# A nanobody against a Deinococcus MerR-family transcriptional regulator

Target sequence: MSAPIPLSIQEAAARLGVSPHTLRYYDREGLLDVPRASGGERRYSERELTLLRFLLHLRGTGMGMAGLRAYMALVREGEHTAPERRALLVAHEREVEARLLELQADLGAIRAKIARYDAHLGCDGAPARPVLDGPVLAAQRAAPPEVNA

Starting nanobody, numbered sequentially along the chain: DVQLVESGGGLVQPGGSLRLSCAASGRPVITRAMGWFRQAPGKAREFVVAIDVFGKTIDAVSLEGRFTISRDNAKNTVYLQINSLRPEDTAVYYCASGPPVIPDIGTFTSGVAYWGQGTLVTVSS

The two are predicted to dock like this:
Amino acid sequence: MSAPIPLSIQEAAARLGVSPHTLRYYDREGLLDVPRASGGERRYSERELTLLRFLLHLRGTGMGMAGLRAYMALVREGEHTAPERRALLVAHEREVEARLLELQADLGAIRAKIARYDAHLGCDGAPARPVLDGPVLAAQRAAPPEVNA
Amino acid sequence: DVQLVESGGGLVQPGGSLRLSCAASGRPVITRAMGWFRQAPGKAREFVVAIDVFGKTIDAVSLEGRFTISRDNAKNTVYLQINSLRPEDTAVYYCASGPPVIPDIGTFTSGVAYWGQGTLVTVSS
Repeated sequence: MSAPIPLSIQEAAARLGVSPHTLRYYDREGLLDVPRASGGERRYSERELTLLRFLLHLRGTGMGMAGLRAYMALVREGEHTAPERRALLVAHEREVEARLLELQADLGAIRAKIARYDAHLGCDGAPARPVLDGPVLAAQRAAPPEVNA
Repeated sequence: DVQLVESGGGLVQPGGSLRLSCAASGRPVITRAMGWFRQAPGKAREFVVAIDVFGKTIDAVSLEGRFTISRDNAKNTVYLQINSLRPEDTAVYYCASGPPVIPDIGTFTSGVAYWGQGTLVTVSS
């Protein structure tokens, strides 16, 4: 059951899956001008939550504070900066895609090593372990690079 | 829109160092790629160094890393640190502002929207 909007900082942090310290940090760094009530406490509306959720995605995919500041400064300048915001996000997309490919290769190497241990230990019918079959991991089944041990 | 004012030029000895400043107004430097160009007497303007919104820098390989760009967001100012100055570094140095990302030198150069008036650096021969 969710508290009604606008949310307190504690409620917003819980909704977004972060600490209140993270939200205070973003406010102090000027990423998002969060409105305040007459008593001074921050009030998080749907708009603030939507923007924060997106900033957290950018952060979680490796964008540093410089990029976050640039993105939000462009947002504050107005709708005419949409092409510049798109260019920034496209550049970030390329970086994230490169990281995904590296992770896929590394996971493939780990799985190859596990298979060699399974063979060394003579483990016919080795215990099943969960293997993620999502779109990223499905690409690994199409012959990731082999690693010699 | 964006106004760029360079300062810090002057007469220096070979082997010396100099820091140029570019004070920007209108738009924050954090939303744009910023760069430095130079033009020696009788020559074409040439690219020196640039920095994008992510903090990634590109410099001209021929300058052997002697030129370093940095940014002070609080002062809305970009700097050029020039080390190991040589007589061939004598030029008018221009600050430039373009789109937020720099795919390569040529794309940045063609995308520059704003130029400063320049500051003269003279290295005694």

All structures and binding effects described here were predicted by computation, and none was measured in a laboratory.

## V53G

The V53G mutation in CDR2 left the candidate far behind the starting design in the prediction. The binder's Val53 had rested against Ala70 and Leu88, both in target helices, whereas the glycine variant could not be placed on the target with confidence. Glycine has no side chain and loosens the backbone, so the mutation probably both vacated a hydrophobic patch and unsettled the loop.

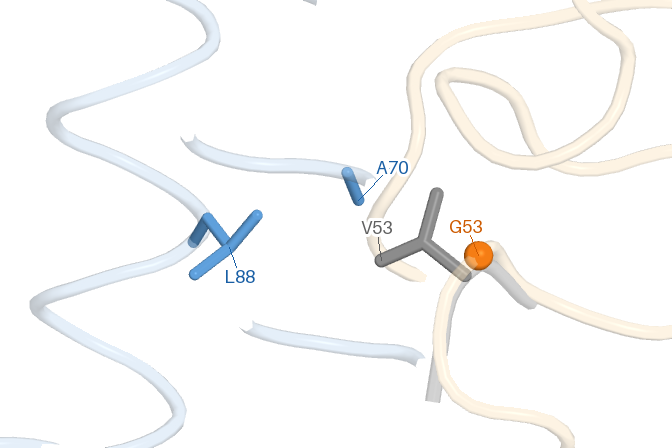
V53G laid onto the earlier design's pose near target Ala70 and Leu88, with the old side chain in gray, the new one in orange and target residues in blue. Each close-up shows one of several predicted models, with close polar atoms joined by dashes; only those that persist from model to model count as bonds in the text.

## V53H

With V53H, the modelled interaction became much weaker. Valine's contacts with target Ala70 and Leu88 again gave way to an uncertain binding position. Histidine is larger and more polar than valine, and its ring may have been hard to accommodate there. Together with the glycine result, this suggested a site suited to a compact nonpolar side chain.

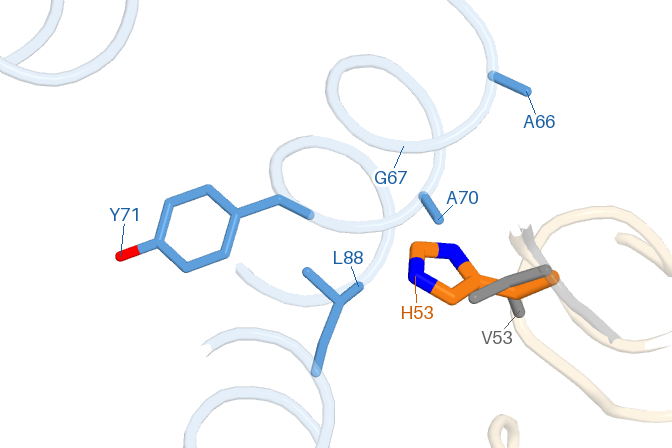
V53H laid onto the earlier design's pose, with target Ala66, Gly67, Ala70, Tyr71 and Leu88.

## I105V

I105V, in CDR3, made essentially no difference to the prediction, and the starting design remained the current lead. Neither isoleucine nor valine touched the target consistently. Both are branched and hydrophobic, and the loss of one carbon away from the interface apparently mattered little.

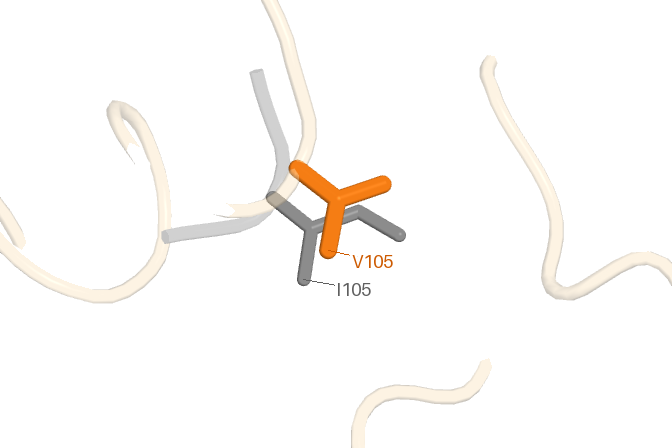
I105V, with no target residue close enough to be drawn.

## P100K

The candidate carrying P100K in CDR3 was greatly inferior by the score. The binder's Pro100 had lain against target Glu84, and with lysine the model found no reliable arrangement of the complex. Although lysine could in principle pair with glutamate, it lacks the ring by which proline restrains the backbone. That restraint may have been worth more than a complementary charge.

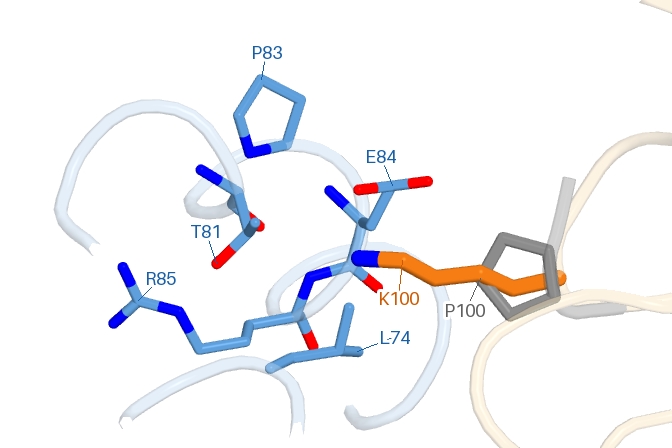
P100K laid onto the earlier design's pose, with target Leu74, Thr81, Pro83, Glu84 and Arg85.

## R27Y

R27Y, in CDR1, was expected to hurt binding. The binder's Arg27 had formed salt bridges with target Glu77 and Glu84, while tyrosine kept no regular contact. Elsewhere on the binder, Arg32 picked up a salt bridge to Glu77, and Phe54 lost touch with target Ala91. The neutral ring presumably could not replace a positive charge between acidic residues, and the new bridge did not make up the deficit.

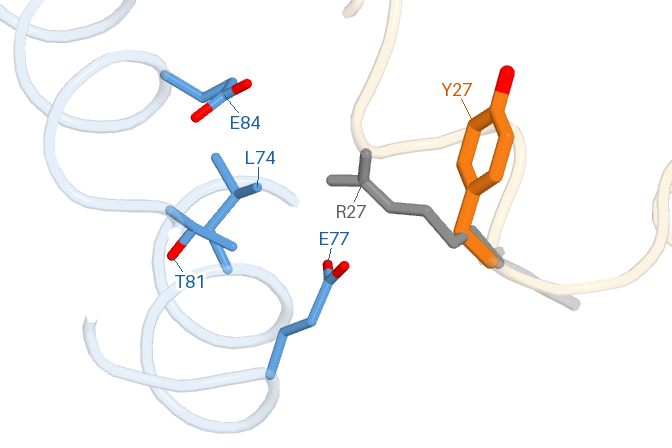
R27Y, with target Leu74, Glu77, Thr81 and Glu84.

## F54Y

The F54Y mutation in CDR2 made the modelled interaction far weaker. The binder's Phe54 had nestled against Met63 in a target loop and against the helical residues Gly67, Leu88 and Ala91. With tyrosine, the placement of the binder became uncertain. The only chemical difference is a hydroxyl group, which may have been crowded or left without a hydrogen-bond partner in these nonpolar surroundings.

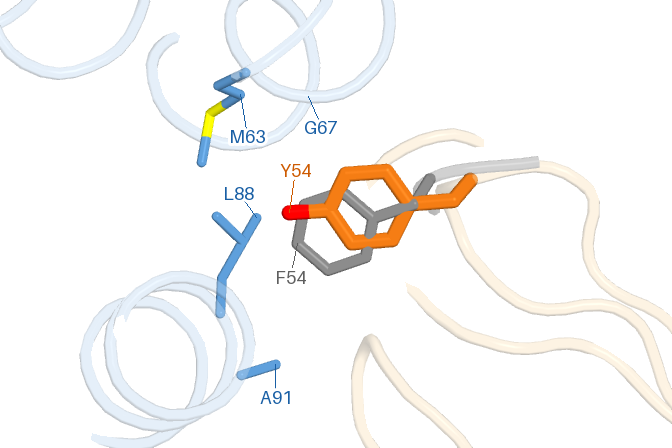
F54Y, with target Met63, Gly67, Leu88 and Ala91.

## P100A

P100A came out a long way behind the current lead in the prediction. Where proline had met target Glu84, alanine yielded no dependable model of the complex. Because alanine is small and uncharged, bulk or charge could not account for both this result and the lysine one. Loss of the proline ring was the likelier common cause.

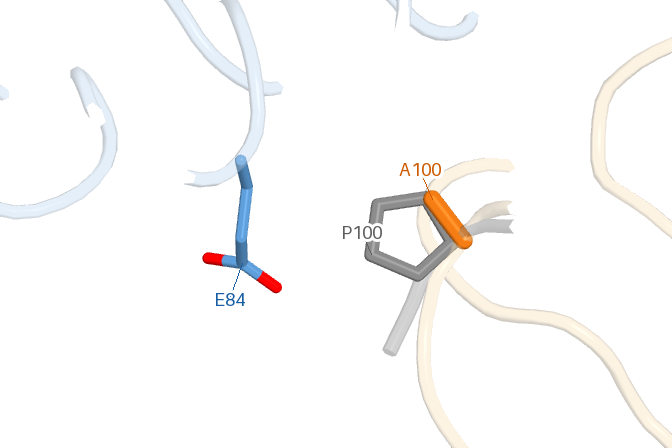
P100A, with target Glu84.

## P100H

By the score, P100H was also much inferior. Histidine could not be confidently positioned where proline had touched target Glu84. Basic, small and aromatic replacements had now all fared poorly, which suggested that the binder relied on proline to shape CDR3 or to fit closely against the target helix.

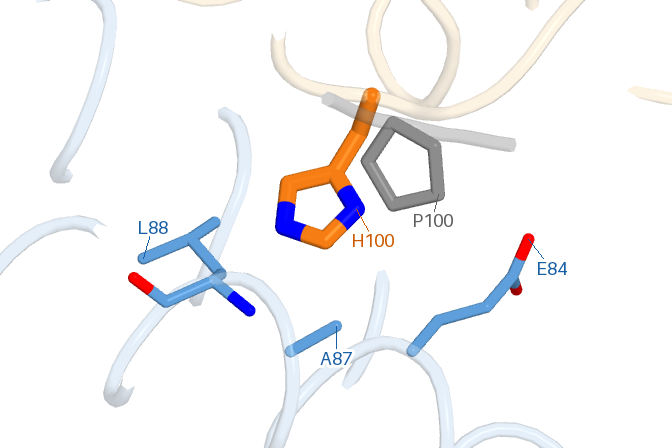
P100H, with target Glu84, Ala87 and Leu88.

## R27G

R27G weakened the modelled interaction. Arginine's salt bridges with target Glu77 and Glu84 disappeared, and glycine made no lasting contact in their place. The binder also lost the bridge from Arg32 to Glu84 and the contact of Phe54 with Ala91. Since removing the side chain and installing a large ring both set the design back, the missing charge was a more plausible explanation than size.

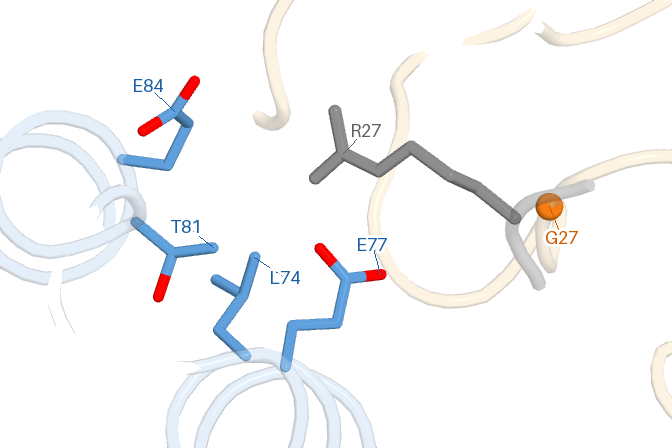
R27G, with target Leu74, Glu77, Thr81 and Glu84.

## I30Y

The I30Y candidate, altered in CDR1, finished about level with the current lead in the prediction and was not retained. The binder's Ile30 had leaned on target Arg69 and Ala73. Tyrosine kept those contacts and reached Ala70 as well, but the neighbouring binder residue Thr31 lost Ala73. The position evidently had room for a ring, although the added contact brought no net gain.

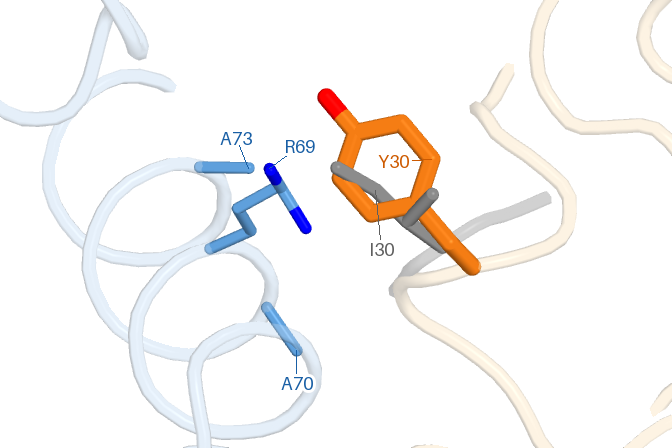
I30Y, with target Arg69, Ala70 and Ala73.

## G55E

G55E, in CDR2, was expected to help binding, and this candidate became the current lead. The binder's Gly55 had made no persistent contact, whereas glutamate lay against Ala66 in a target helix. Alanine cannot form a salt bridge, so the benefit may have come from the carbon portion of glutamate covering additional surface. Replacing a flexible glycine might also have steadied the loop next to Phe54.

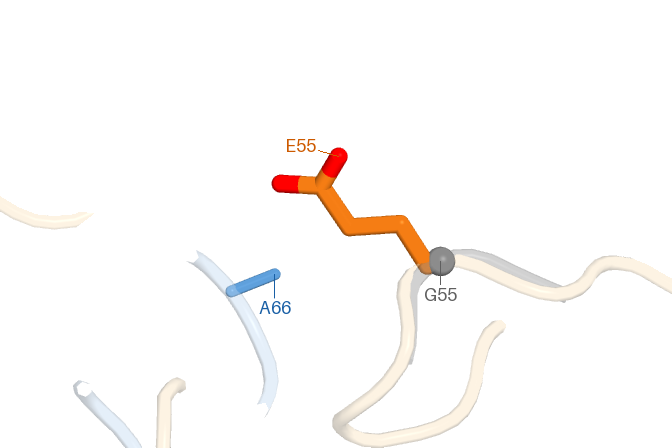
G55E, with target Ala66.

## I30L

Added to the G55E design, I30L left the modelled interaction about as strong as before, and isoleucine was kept. In this lead, the binder's Ile30 touched target Arg69 and Ala70, while leucine touched only Ala70. The two side chains share the same size and hydrophobic character. As with tyrosine, the exact pattern of contacts seemed to matter little so long as a substantial side chain was present.

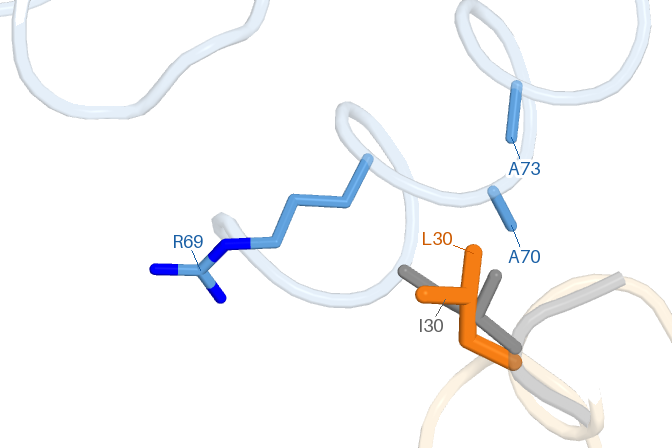
I30L, with target Arg69, Ala70 and Ala73.

## I30A

The I30A candidate fell behind the current lead in the prediction. Isoleucine had covered target Arg69 and Ala70, but alanine merely grazed Ala70. Given that leucine and tyrosine were tolerated, a lone methyl group was probably too short to provide useful packing against this helix.

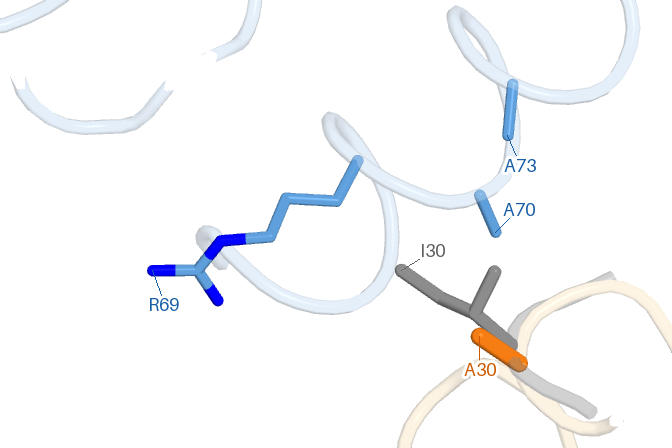
I30A, with target Arg69, Ala70 and Ala73.

## R27N

R27N proved inferior to the current lead by the score. In place of arginine's salt bridges to target Glu77 and Glu84, asparagine only brushed Glu77. The binder's Arg32 switched its own bridge from Glu84 to Glu77. Asparagine can donate hydrogen bonds but is short and neutral, so this result, like those for tyrosine and glycine, pointed to a need for a long, positively charged side chain.

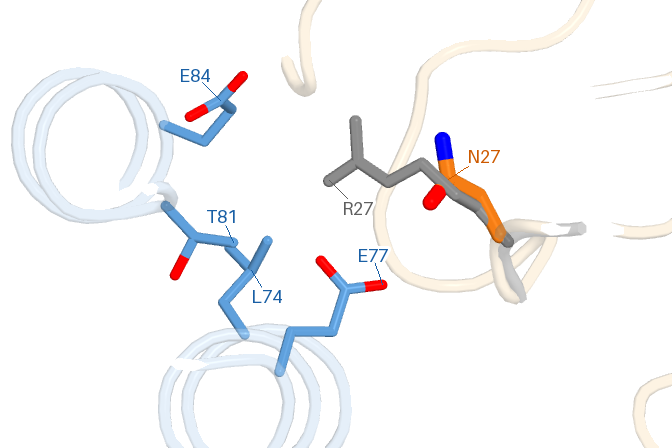
R27N, with target Leu74, Glu77, Thr81 and Glu84.

## R32L

R32L, in CDR1, was expected neither to help nor to hurt appreciably, and it was not carried forward. The binder's Arg32 had formed a salt bridge with target Glu84, while leucine did not engage the target consistently. Binder Arg27 also lost its bridge to Glu77, and Val53 its contact with Leu88. These losses did not explain the unchanged outcome, though the surviving bridge between Arg27 and Glu84 may have made Arg32 dispensable.

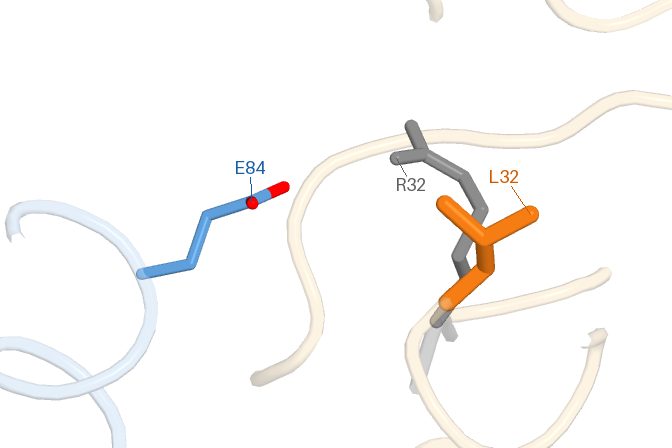
R32L, with target Glu84.

## T31V

With T31V in CDR1, the candidate came out ahead in the prediction and became the current lead, retaining G55E. Threonine and valine both sat against target Ala73 and Leu74, so the contacts alone did not account for the gain. The two residues have nearly the same shape, but valine carries a methyl group where threonine has a hydroxyl. It probably suited this nonpolar patch better, with no polar group to strip of water.

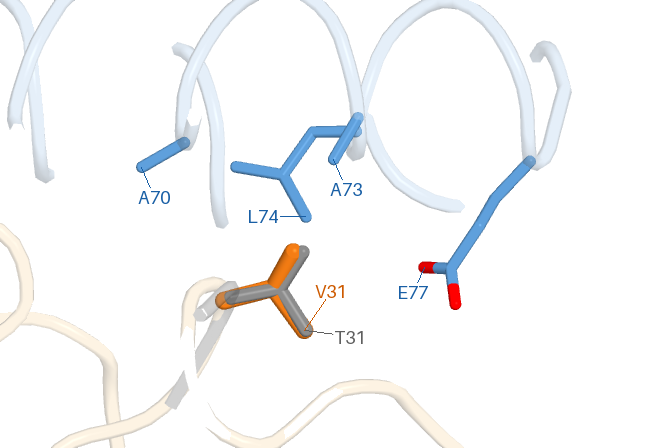
T31V, with target Ala70, Ala73, Leu74 and Glu77.

## The final design

The best design overall was T31V+G55E, which was far superior to the starting nanobody by the score. Its interface was predicted with moderate confidence.

Final sequence: DVQLVESGGGLVQPGGSLRLSCAASGRPVIVRAMGWFRQAPGKAREFVVAIDVFEKTIDAVSLEGRFTISRDNAKNTVYLQINSLRPEDTAVYYCASGPPVIPDIGTFTSGVAYWGQGTLVTVSS

The model retained the starting contacts of binder Arg27, Ile30, Arg32, Val53, Phe54 and Pro100, alongside those of Val31 and Glu55. It also showed binder Lys56 in a salt bridge with target Glu95, and binder Val101 against Ala91 instead of Ala87. Neither of those two binder positions was mutated, so their contributions remained untested.

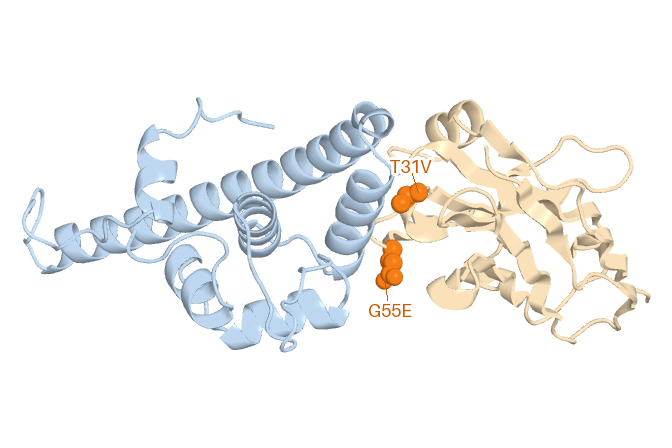
The whole final complex, with the target in pale blue, the binder in pale orange and the side chains that differ from the start as orange spheres.

## What the predictions favored

The predictions favored a close nonpolar fit to a mostly helical target surface. On the binder, this meant compact Val53 against target Ala70 and Leu88, and Phe54 against Met63, Gly67, Leu88 and Ala91. Valine was preferred to threonine at binder position 31, facing target Ala73 and Leu74, and glutamate to glycine at position 55, beside Ala66. Binder position 30 called for a sizeable side chain, with isoleucine, leucine and tyrosine performing similarly.

At the target's acidic Glu77 and Glu84, the predictions favored the long, charged Arg27 of the binder, with Pro100 also resting against Glu84. Binder Arg32 and Ile105 each tolerated the one replacement tried.

The largest predicted penalties came from replacing Pro100, putting glycine or histidine at position 53, or adding a hydroxyl to Phe54. Neutral residues at position 27 and alanine at position 30 carried smaller but clear predicted costs and were also best avoided.